Biochemist: Which surface of this acyl-CoA thioesterase from Pseudomonadota does the 75-residue minibinder cover?

The target is: MKEIYSTTVALRWGDMDQIGHVNNTVYFRCFEQARVEWIALFPESADNNPAYVVIVHTECSFLKELKAPGVVEIKVLAGEVGRSSLVQKYEMRRTDAPEVLVATGSAKMVWVSPETGRSTPIPDCFKGTLGTQE

The starting binder is: SEYYYLVVTYFSFIDLDGNTRFFEVQFVYRSSEDPEDVKEELGDKLVKMMKNFIADEYGDEDAEVDRYIEVLELN

Here is the predicted structure of the unmutated complex.
Amino acid sequence: MKEIYSTTVALRWGDMDQIGHVNNTVYFRCFEQARVEWIALFPESADNNPAYVVIVHTECSFLKELKAPGVVEIKVLAGEVGRSSLVQKYEMRRTDAPEVLVATGSAKMVWVSPETGRSTPIPDCFKGTLGTQE
Amino acid sequence: SEYYYLVVTYFSFIDLDGNTRFFEVQFVYRSSEDPEDVKEELGDKLVKMMKNFIADEYGDEDAEVDRYIEVLELN
């Protein structure tokens, strides 16, 4: 799988539940942050016959307990690439212990016409980073 | 002046089997309006888009969708 983006997300004390571990929902929010940052790299996607990304499935595998405060790195990889869909894969690691894979995840993304609600081909502006052109 | 916005919308509906389904919609949007006007402009349009998507994917012509929209300036 090709790495297409990487970012960091801060973990705050308020992200922990009363057991003293980062709440499971926070993992999904970290993946979402990386995903929307990747989308935001392509402002030209707003300009010509735009298609909107619908997230139809997400998942997370919780491999290690995570505590706050701290900073995690989220690596975004291109998994399966279809005509109108992309599966992004995520790898989460603490920046202070980068040898330890803390979590993995995925999101299935479908580009949809705002006009019809039906799937459309992935816009060309995204395809350069996905390794599917040429 | 024109602004580029990141729009993040969360949708939920109860399907025909009684299960709650969730979707996120994420895109870059170009507009000269401020974030509150963008939310107002997009709100009903996104609901319509999602009702069409749900009808096509789940066969539910009468889905009632709940939504929450965030609009963030990218500059």
């Amino acid at each position: 799988m090709k790495e297409i983006y990487s970012t960091t997300v801060a973990l705050r004390w308020g992200d922990m539940d009363q057991i003293g571990h980062v709440n499971n929902t926070v993992y999904f929010r970290c993946f979402e942050q990386a995903r929307v940052e990747w989308i935001a790299l392509f402002p030209e996607s707003a300009d010509n016959n735009p298609a909107y990304v619908v997230i139809v499935h997400t998942e997370c595998s919780f491999l290690k307990e995570l505590k706050a405060p701290g900073v995690v790195e989220i690596k975004v990889l291109a998994g399966e690439v279809g005509r109108s869909s992309l599966v992004q894969k995520y790898e989460m690691r603490r920046t202070d212990a980068p040898e330890v894979l803390v979590a993995t995840g995925s999101a299935k993304m479908v580009w949809v016409s705002p006009e019809t609600g039906r799937s459309t081909p992935i816009p060309d502006c995204f395809k350069g980073t996905l390794g599917t052109q040429e | 002046s024109e602004y580029y916005y990141l729009v993040v919308t969360y949708f939920s509906f109860i399907d025909l089997d009684g299960n709650t389904r969730f979707f996120e919609v994420q895109f870059v949007y170009r507009s000269s309006e401020d974030p509150e006007d963008v939310k107002e402009e997009l709100g009903d349009k996104l609901v319509k888009m999602m009702k069409n998507f749900i009808a096509d994917e789940y066969g539910d012509e009468d889905a009632e969708v709940d939504r929450y929209i965030e609009v963030l300036e990218l500059n």

Structural biologist: It covers a helix, the edge of a sheet and nearby loops. The binder's second strand pairs with the backbone of target Val53 and Ile55, flanked by its first strand and its helix. All structures and effects here are computed, not measured, and real binding may differ.

Biochemist: Binder Phe27 rests against target Tyr52. What does p.Phe27Met do to affinity?

Structural biologist: It sharply lowers predicted affinity. Methionine still reaches target Tyr52, but a flexible chain probably supports that ring less well than another ring does. The starting design remains the parent sequence, the one we build on.

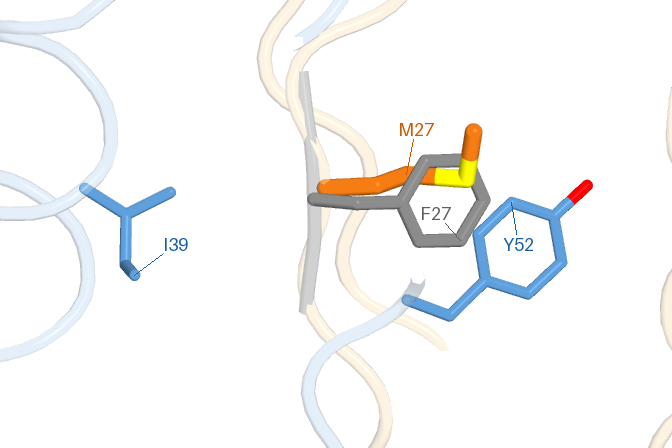
The p.Phe27Met replacement near target Ile39 and Tyr52, with the old side chain gray, the new one orange and target residues blue. These views use one predicted model apiece and draw its polar contacts as dashes; the text follows the consensus of the predictions, so the two can differ.

Biochemist: Binder Gln26 hydrogen-bonds to target Arg35 and touches Val36 and Ile55. Does the p.Gln26Leu variant bind more tightly than the parent sequence?

Structural biologist: Yes, it is predicted to, and it becomes the parent sequence. Leucine keeps the backbone pairing and lies against target Arg35, Val36 and Ile39. This largely nonpolar patch seems to reward hydrophobic packing over a hydrogen bond.

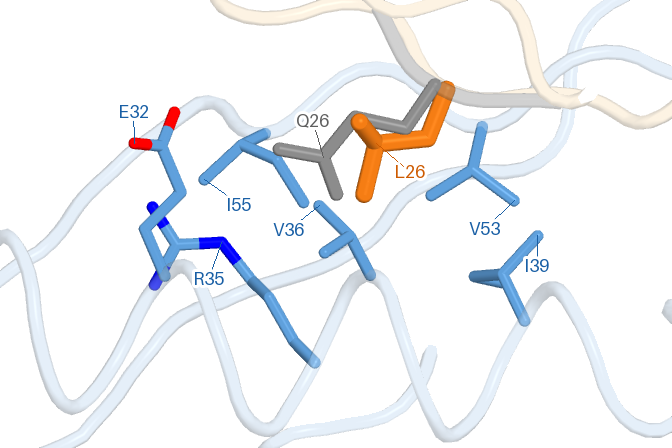
The p.Gln26Leu replacement among target Arg35, Val36, Ile39 and Ile55.

Biochemist: Binder Leu6 and Val8, on the first strand, meet target Val36, while binder Phe23 meets target Val54. Tell me if p.Leu6Ile + p.Val8Ile + p.Phe23Leu compromises binding.

Structural biologist: It doesn't; predicted binding strengthens, and all three carry forward. Ile6 shifts to target Ile39 and Ala40, Ile8 stays on target Val36, and Leu23 reaches target Val56. The hydrophobic fit may be better, though no single replacement can take the credit.

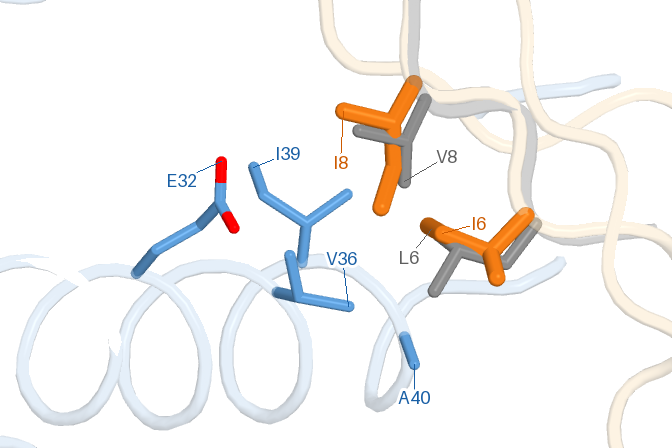
The p.Leu6Ile + p.Val8Ile replacements beside target Val36, Ile39 and Ala40.

Biochemist: Binder Glu70, on the third strand, has no lasting target contact. Is binding gained or reduced with p.Glu70Leu?

Structural biologist: Neither; it's about unchanged in the prediction. Leucine doesn't engage the target either, which probably explains it. Glu70 stays.

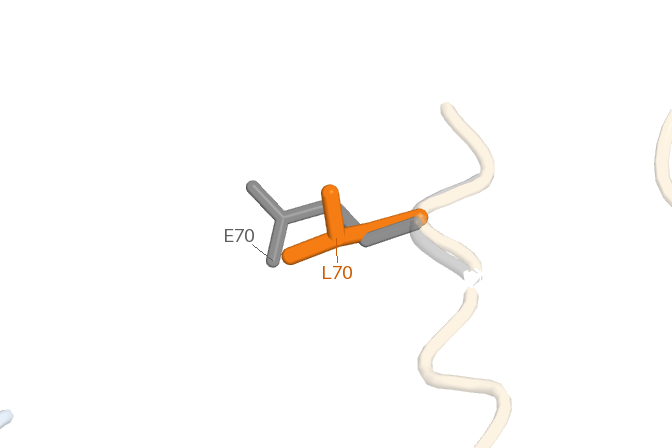
The p.Glu70Leu replacement, with no target residue near enough to draw.

Biochemist: Binder Leu26 sits on target Arg35, Val36 and Ile39, while binder Tyr29 grazes target Ala46 and Tyr52. Is p.Leu26Val + p.Tyr29Asp stronger or weaker?

Structural biologist: Much weaker, as modelled, so neither is kept. Val26 no longer reaches target Arg35, and Asp29 only brushes target Ala46. Shorter reach, the missing ring or the new charge could each contribute.

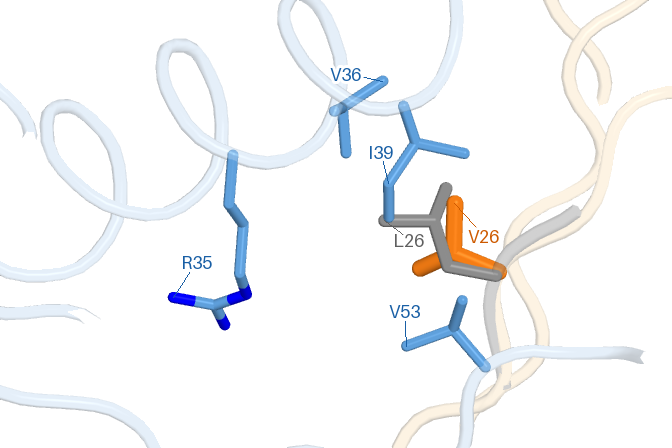
The p.Leu26Val replacement with target Arg35, Val36, Ile39 and Val53.

Biochemist: Binder Ile8 touches target Val36, and binder Arg30 and Asp56 form salt bridges with target Asp47 and Arg118, respectively. What does p.Ile8Trp + p.Arg30Lys + p.Asp56Ala do to affinity?

Structural biologist: Computed affinity falls steeply, and the parent sequence stands. Trp8 adds contact with target Glu32 and Lys30 keeps its bridge, but Ala56 cannot pair with target Arg118. Some packing on target Val54, Val56 and Val112 also goes. Tryptophan's bulk or the lost bridge may be responsible.

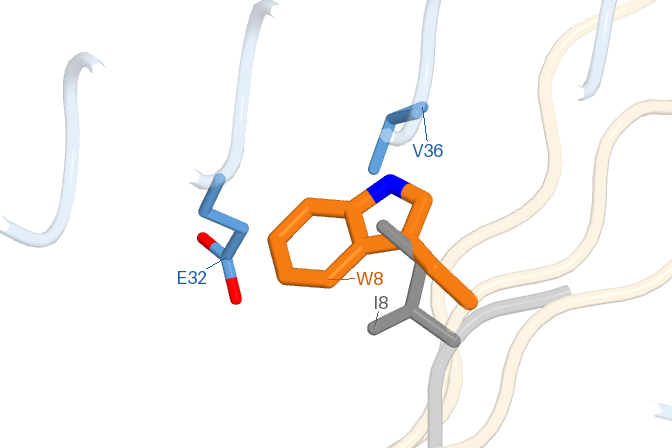
The p.Ile8Trp replacement beside target Glu32 and Val36.

Biochemist: Binder Tyr29 only skims target Ala46 and Tyr52. Does the p.Tyr29Leu variant bind more tightly?

Structural biologist: No; predicted binding is weaker, so Tyr29 stays. Leucine skims only target Ala46, and binder Asp56 loses its bridge to target Arg118. Such faint local contacts don't readily explain the drop.

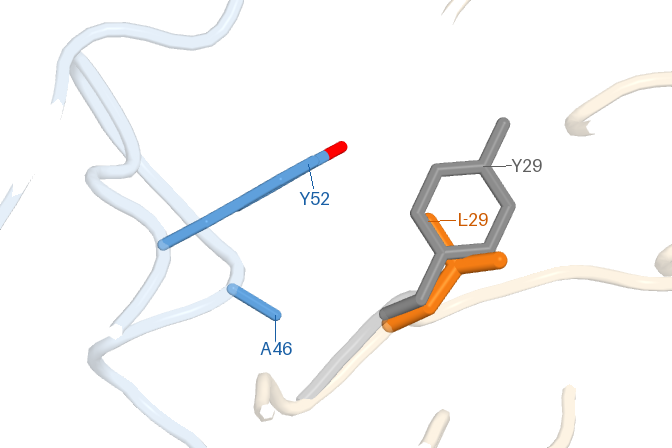
The p.Tyr29Leu replacement near target Ala46 and Tyr52.

Biochemist: Binder Glu24 pairs with target Ile55 and bridges to Arg35, close to the target's like-charged Glu32. Binder Phe27 meets target Tyr52, and binder Asn52 brushes the target loop around Thr116. Does p.Glu24Gln + p.Phe27Lys + p.Asn52Gly compromise binding?

Structural biologist: Yes, severely in the prediction, and none is kept. Gln24 hydrogen-bonds to target Glu32 and Arg35, while Gly52 remains peripheral. Lys27 touches target Pro50 and Tyr52 and hydrogen-bonds to the Ser45 backbone, but its binder neighbors lose some packing on the target helix. Given the methionine result, I suspect the loss of Phe27's ring.

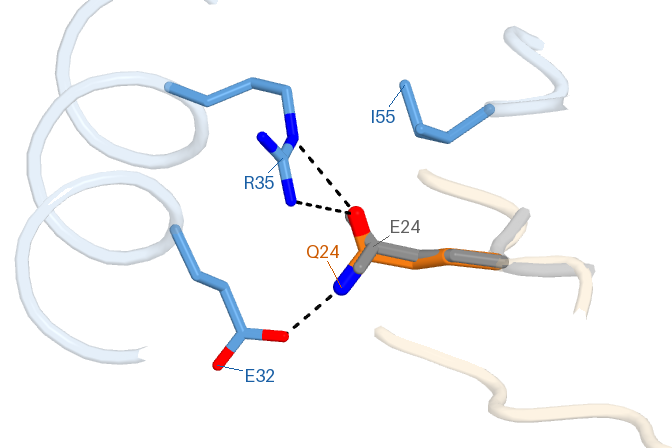
The p.Glu24Gln replacement with target Glu32, Arg35 and Ile55.

Biochemist: Binder Asn19 and Ile69, on the second and third strands, make no persistent target contact. Is binding gained or reduced with p.Asn19Glu + p.Ile69Arg?

Structural biologist: Gained, by prediction, and both join the parent sequence. Neither new residue engages the target, though binder Asn75 now rests on target Ala40 and hydrogen-bonds to its backbone. The effect may be indirect; the contacts don't show how it arises.

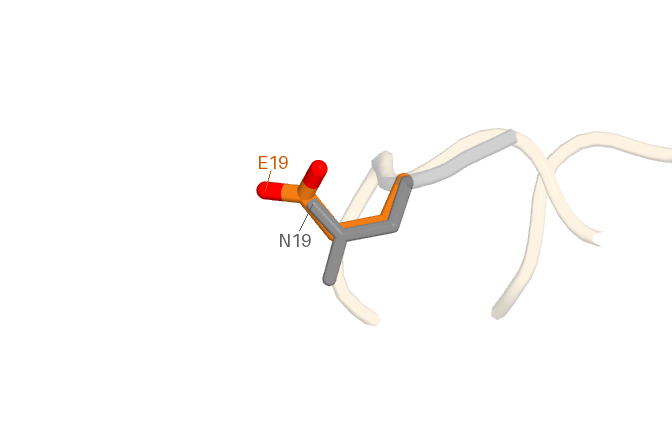
The p.Asn19Glu replacement, with no target residue within drawing range.

Biochemist: Binder Arg30 bridges to target Asp47, and Met50 in the binder helix touches target Val54. Pick the word for p.Arg30Lys + p.Met50Ile: stronger or weaker?

Structural biologist: Neither; modelled binding is about equal, and the parent sequence stays. Both contacts survive, presumably because charge and hydrophobic character are conserved.

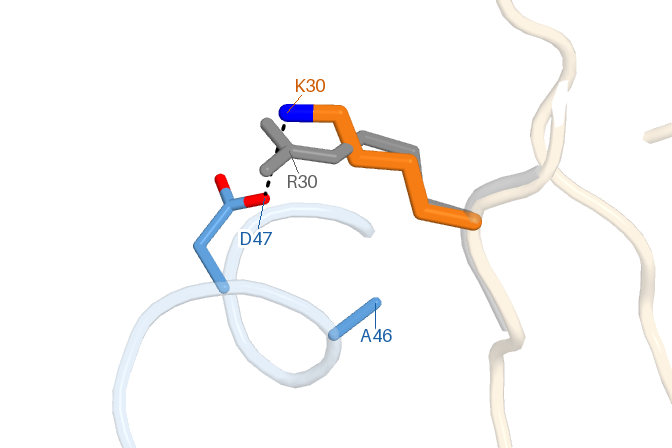
The p.Arg30Lys replacement beside target Ala46 and Asp47.

Biochemist: Binder Ile6 now touches target Ala40, binder Glu24 bridges to target Arg35, and binder Asn52 grazes target Thr116 and Gly117. What does p.Ile6Leu + p.Glu24Gln + p.Asn52Gly do to affinity?

Structural biologist: Nothing meaningful; expected affinity holds steady, and none is adopted. Leu6 touches target Val36 and Ala40. Gln24 loses the bridge but keeps the backbone pairing and hydrogen-bonds to target Glu32, perhaps an even trade. Tolerance of Gln24 and Gly52 here further implicates binder Lys27 in the earlier loss.

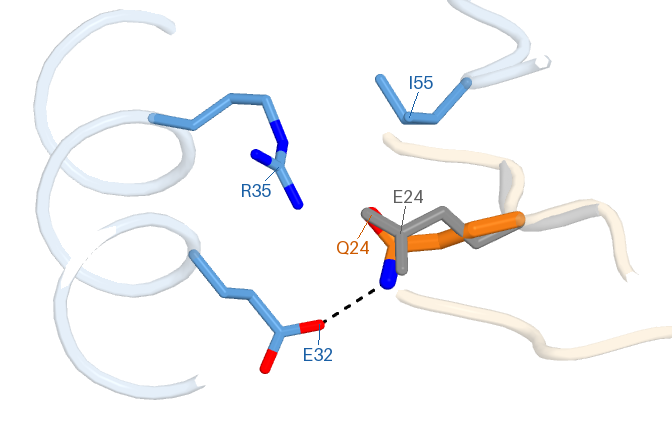
The p.Glu24Gln replacement near target Glu32, Arg35 and Ile55.

Biochemist: Binder Tyr4 lies on target Pro43 and Ala46, and binder Met49 on target Tyr52, Val112 and Pro114. Does p.Tyr4Phe + p.Met49Phe bind more tightly than the parent sequence?

Structural biologist: No; computed binding is far weaker, so both are dropped. Phe4 trades target Ala46 for Ala40, and Phe49 adds target Val54 and Gly117. Meanwhile binder Leu23 loses target Val56, and binder Leu26 loses target Arg35 and Ile39. A rigid ring at 49 may push the surfaces out of fit, though the missing hydroxyl at 4 could also matter.

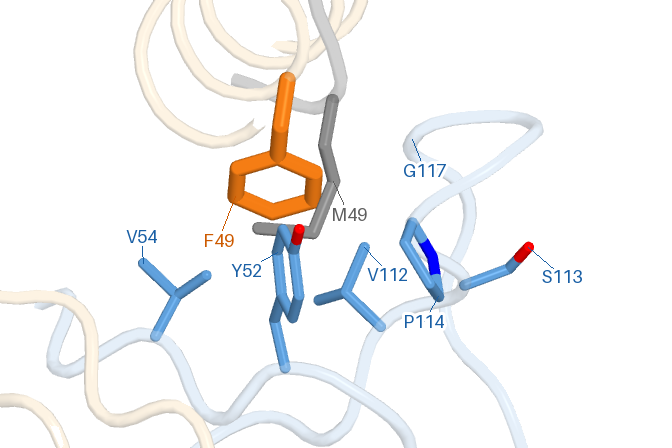
The p.Met49Phe replacement among target Tyr52, Val54, Val112 and Pro114.

Biochemist: Back to binder Arg30, paired with target Asp47. Tell me if p.Arg30Lys alone compromises binding.

Structural biologist: No, predicted binding is intact. Lysine makes the same salt bridge, suggesting that either positive side chain serves. The parent sequence keeps arginine.

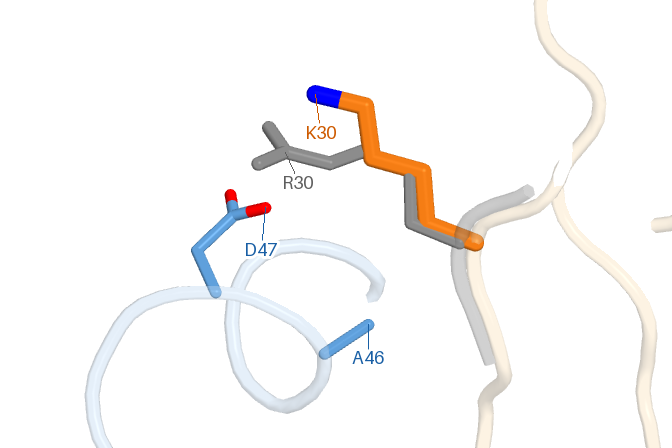
The p.Arg30Lys replacement with target Ala46 and Asp47.

Biochemist: Binder Leu26 nestles against target Arg35, Val36 and Ile39. Is binding gained or reduced with p.Leu26His?

Structural biologist: Reduced, as modelled, so leucine stays. Histidine keeps those contacts, reaches target Ile55 and hydrogen-bonds to target Arg35. As with glutamine, the bond probably doesn't repay the cost of stripping water from a polar group.

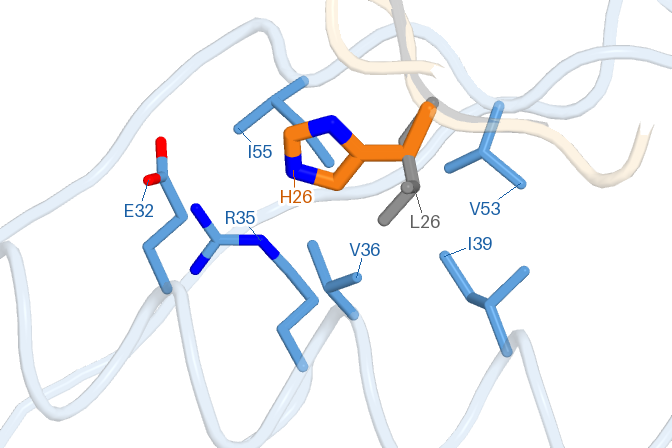
The p.Leu26His replacement among target Arg35, Val36, Ile39 and Ile55.

Biochemist: Neither Ile14, on the binder's first strand, nor its Glu70 consistently touches the target. Is p.Ile14Val + p.Glu70Leu stronger or weaker?

Structural biologist: Neither; predicted binding is about equal, and they aren't retained. Both remain off the interface, and the extra contacts at binder Tyr4 and Ile6 apparently add little.

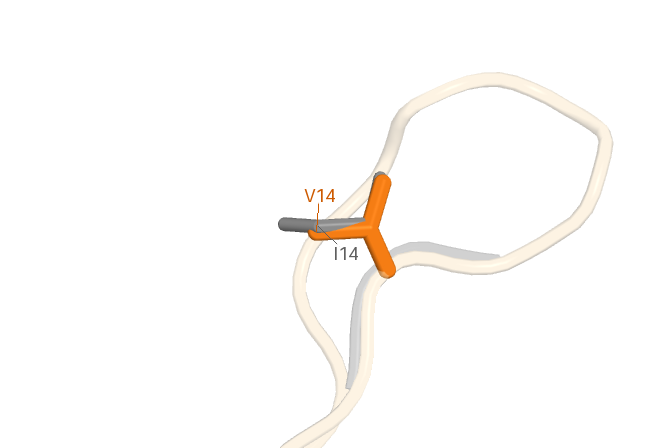
The p.Ile14Val replacement, with no target residue close enough to show.

Biochemist: Binder Glu24 and Arg30 bridge to target Arg35 and Asp47, and binder Phe27 leans on target Tyr52. What does p.Glu24Gln + p.Phe27Lys + p.Arg30Lys do to affinity?

Structural biologist: It greatly lowers predicted affinity, and the variant is set aside. Gln24 loses its bridge, Lys30 keeps its own, and Lys27 touches target Pro50 and Tyr52. Binder Leu26 and Val28 again lose some packing on the target helix. Lys27 is the likeliest cause, since the other replacements are tolerated elsewhere.

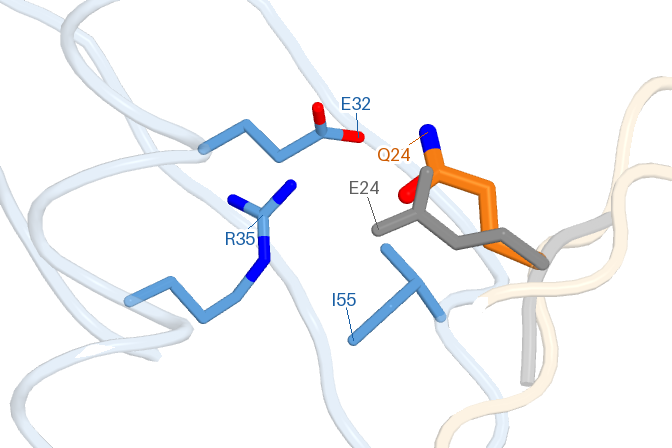
The p.Glu24Gln replacement beside target Glu32, Arg35 and Ile55.

Biochemist: Which design comes out best overall?

Structural biologist: The one carrying p.Leu6Ile + p.Val8Ile + p.Asn19Glu + p.Phe23Leu + p.Gln26Leu + p.Ile69Arg. It is predicted to bind far better than the start, with a confidently modelled interface.

Its sequence is: SEYYYIVITYFSFIDLDGETRFLEVLFVYRSSEDPEDVKEELGDKLVKMMKNFIADEYGDEDAEVDRYREVLELN

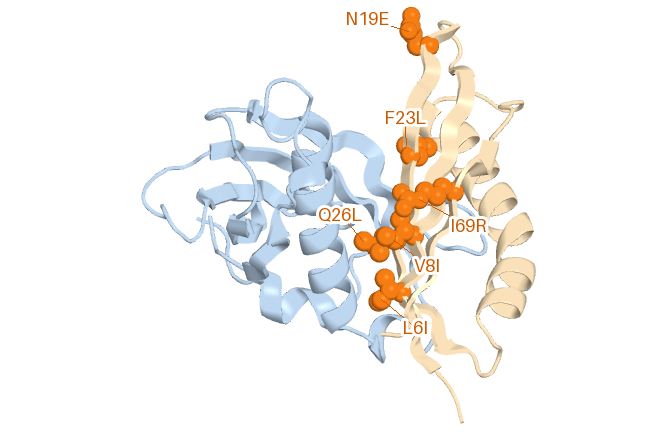
The whole final complex, with the target pale blue, the binder pale orange and side chains that differ from the start as orange spheres.

Biochemist: So what does this target want from a binder?

Structural biologist: The predictions favor a strand paired with target Val53 and Ile55, with hydrophobic side chains on both faces. The clearest preferences are leucine at binder 26, against the target helix, and phenylalanine at binder 27, against target Tyr52. Binder Ile6, Ile8 and Leu23 are favored as a group, as are Glu19 and Arg69 away from the interface. Tyrosine beats leucine at binder 29, for unclear reasons.

The binder helix lays Leu46, Met49, Met50 and Phe53 over the patch around target Tyr52, Val54 and Val112, while binder Tyr4 and Val28 cover target Pro43 and Ala46. Either arginine or lysine suits binder 30, opposite target Asp47, and binder 24 appears not to need its charge.

The predictions argue against glutamine or histidine at binder 26 and against losing the ring at 27. Be wary too of bulky rings at binder 8 and 49, of valine at 26 and of removing Asp56, though that evidence comes only from combined replacements. Added contacts alone don't ensure better predicted binding, especially when existing hydrophobic packing is lost.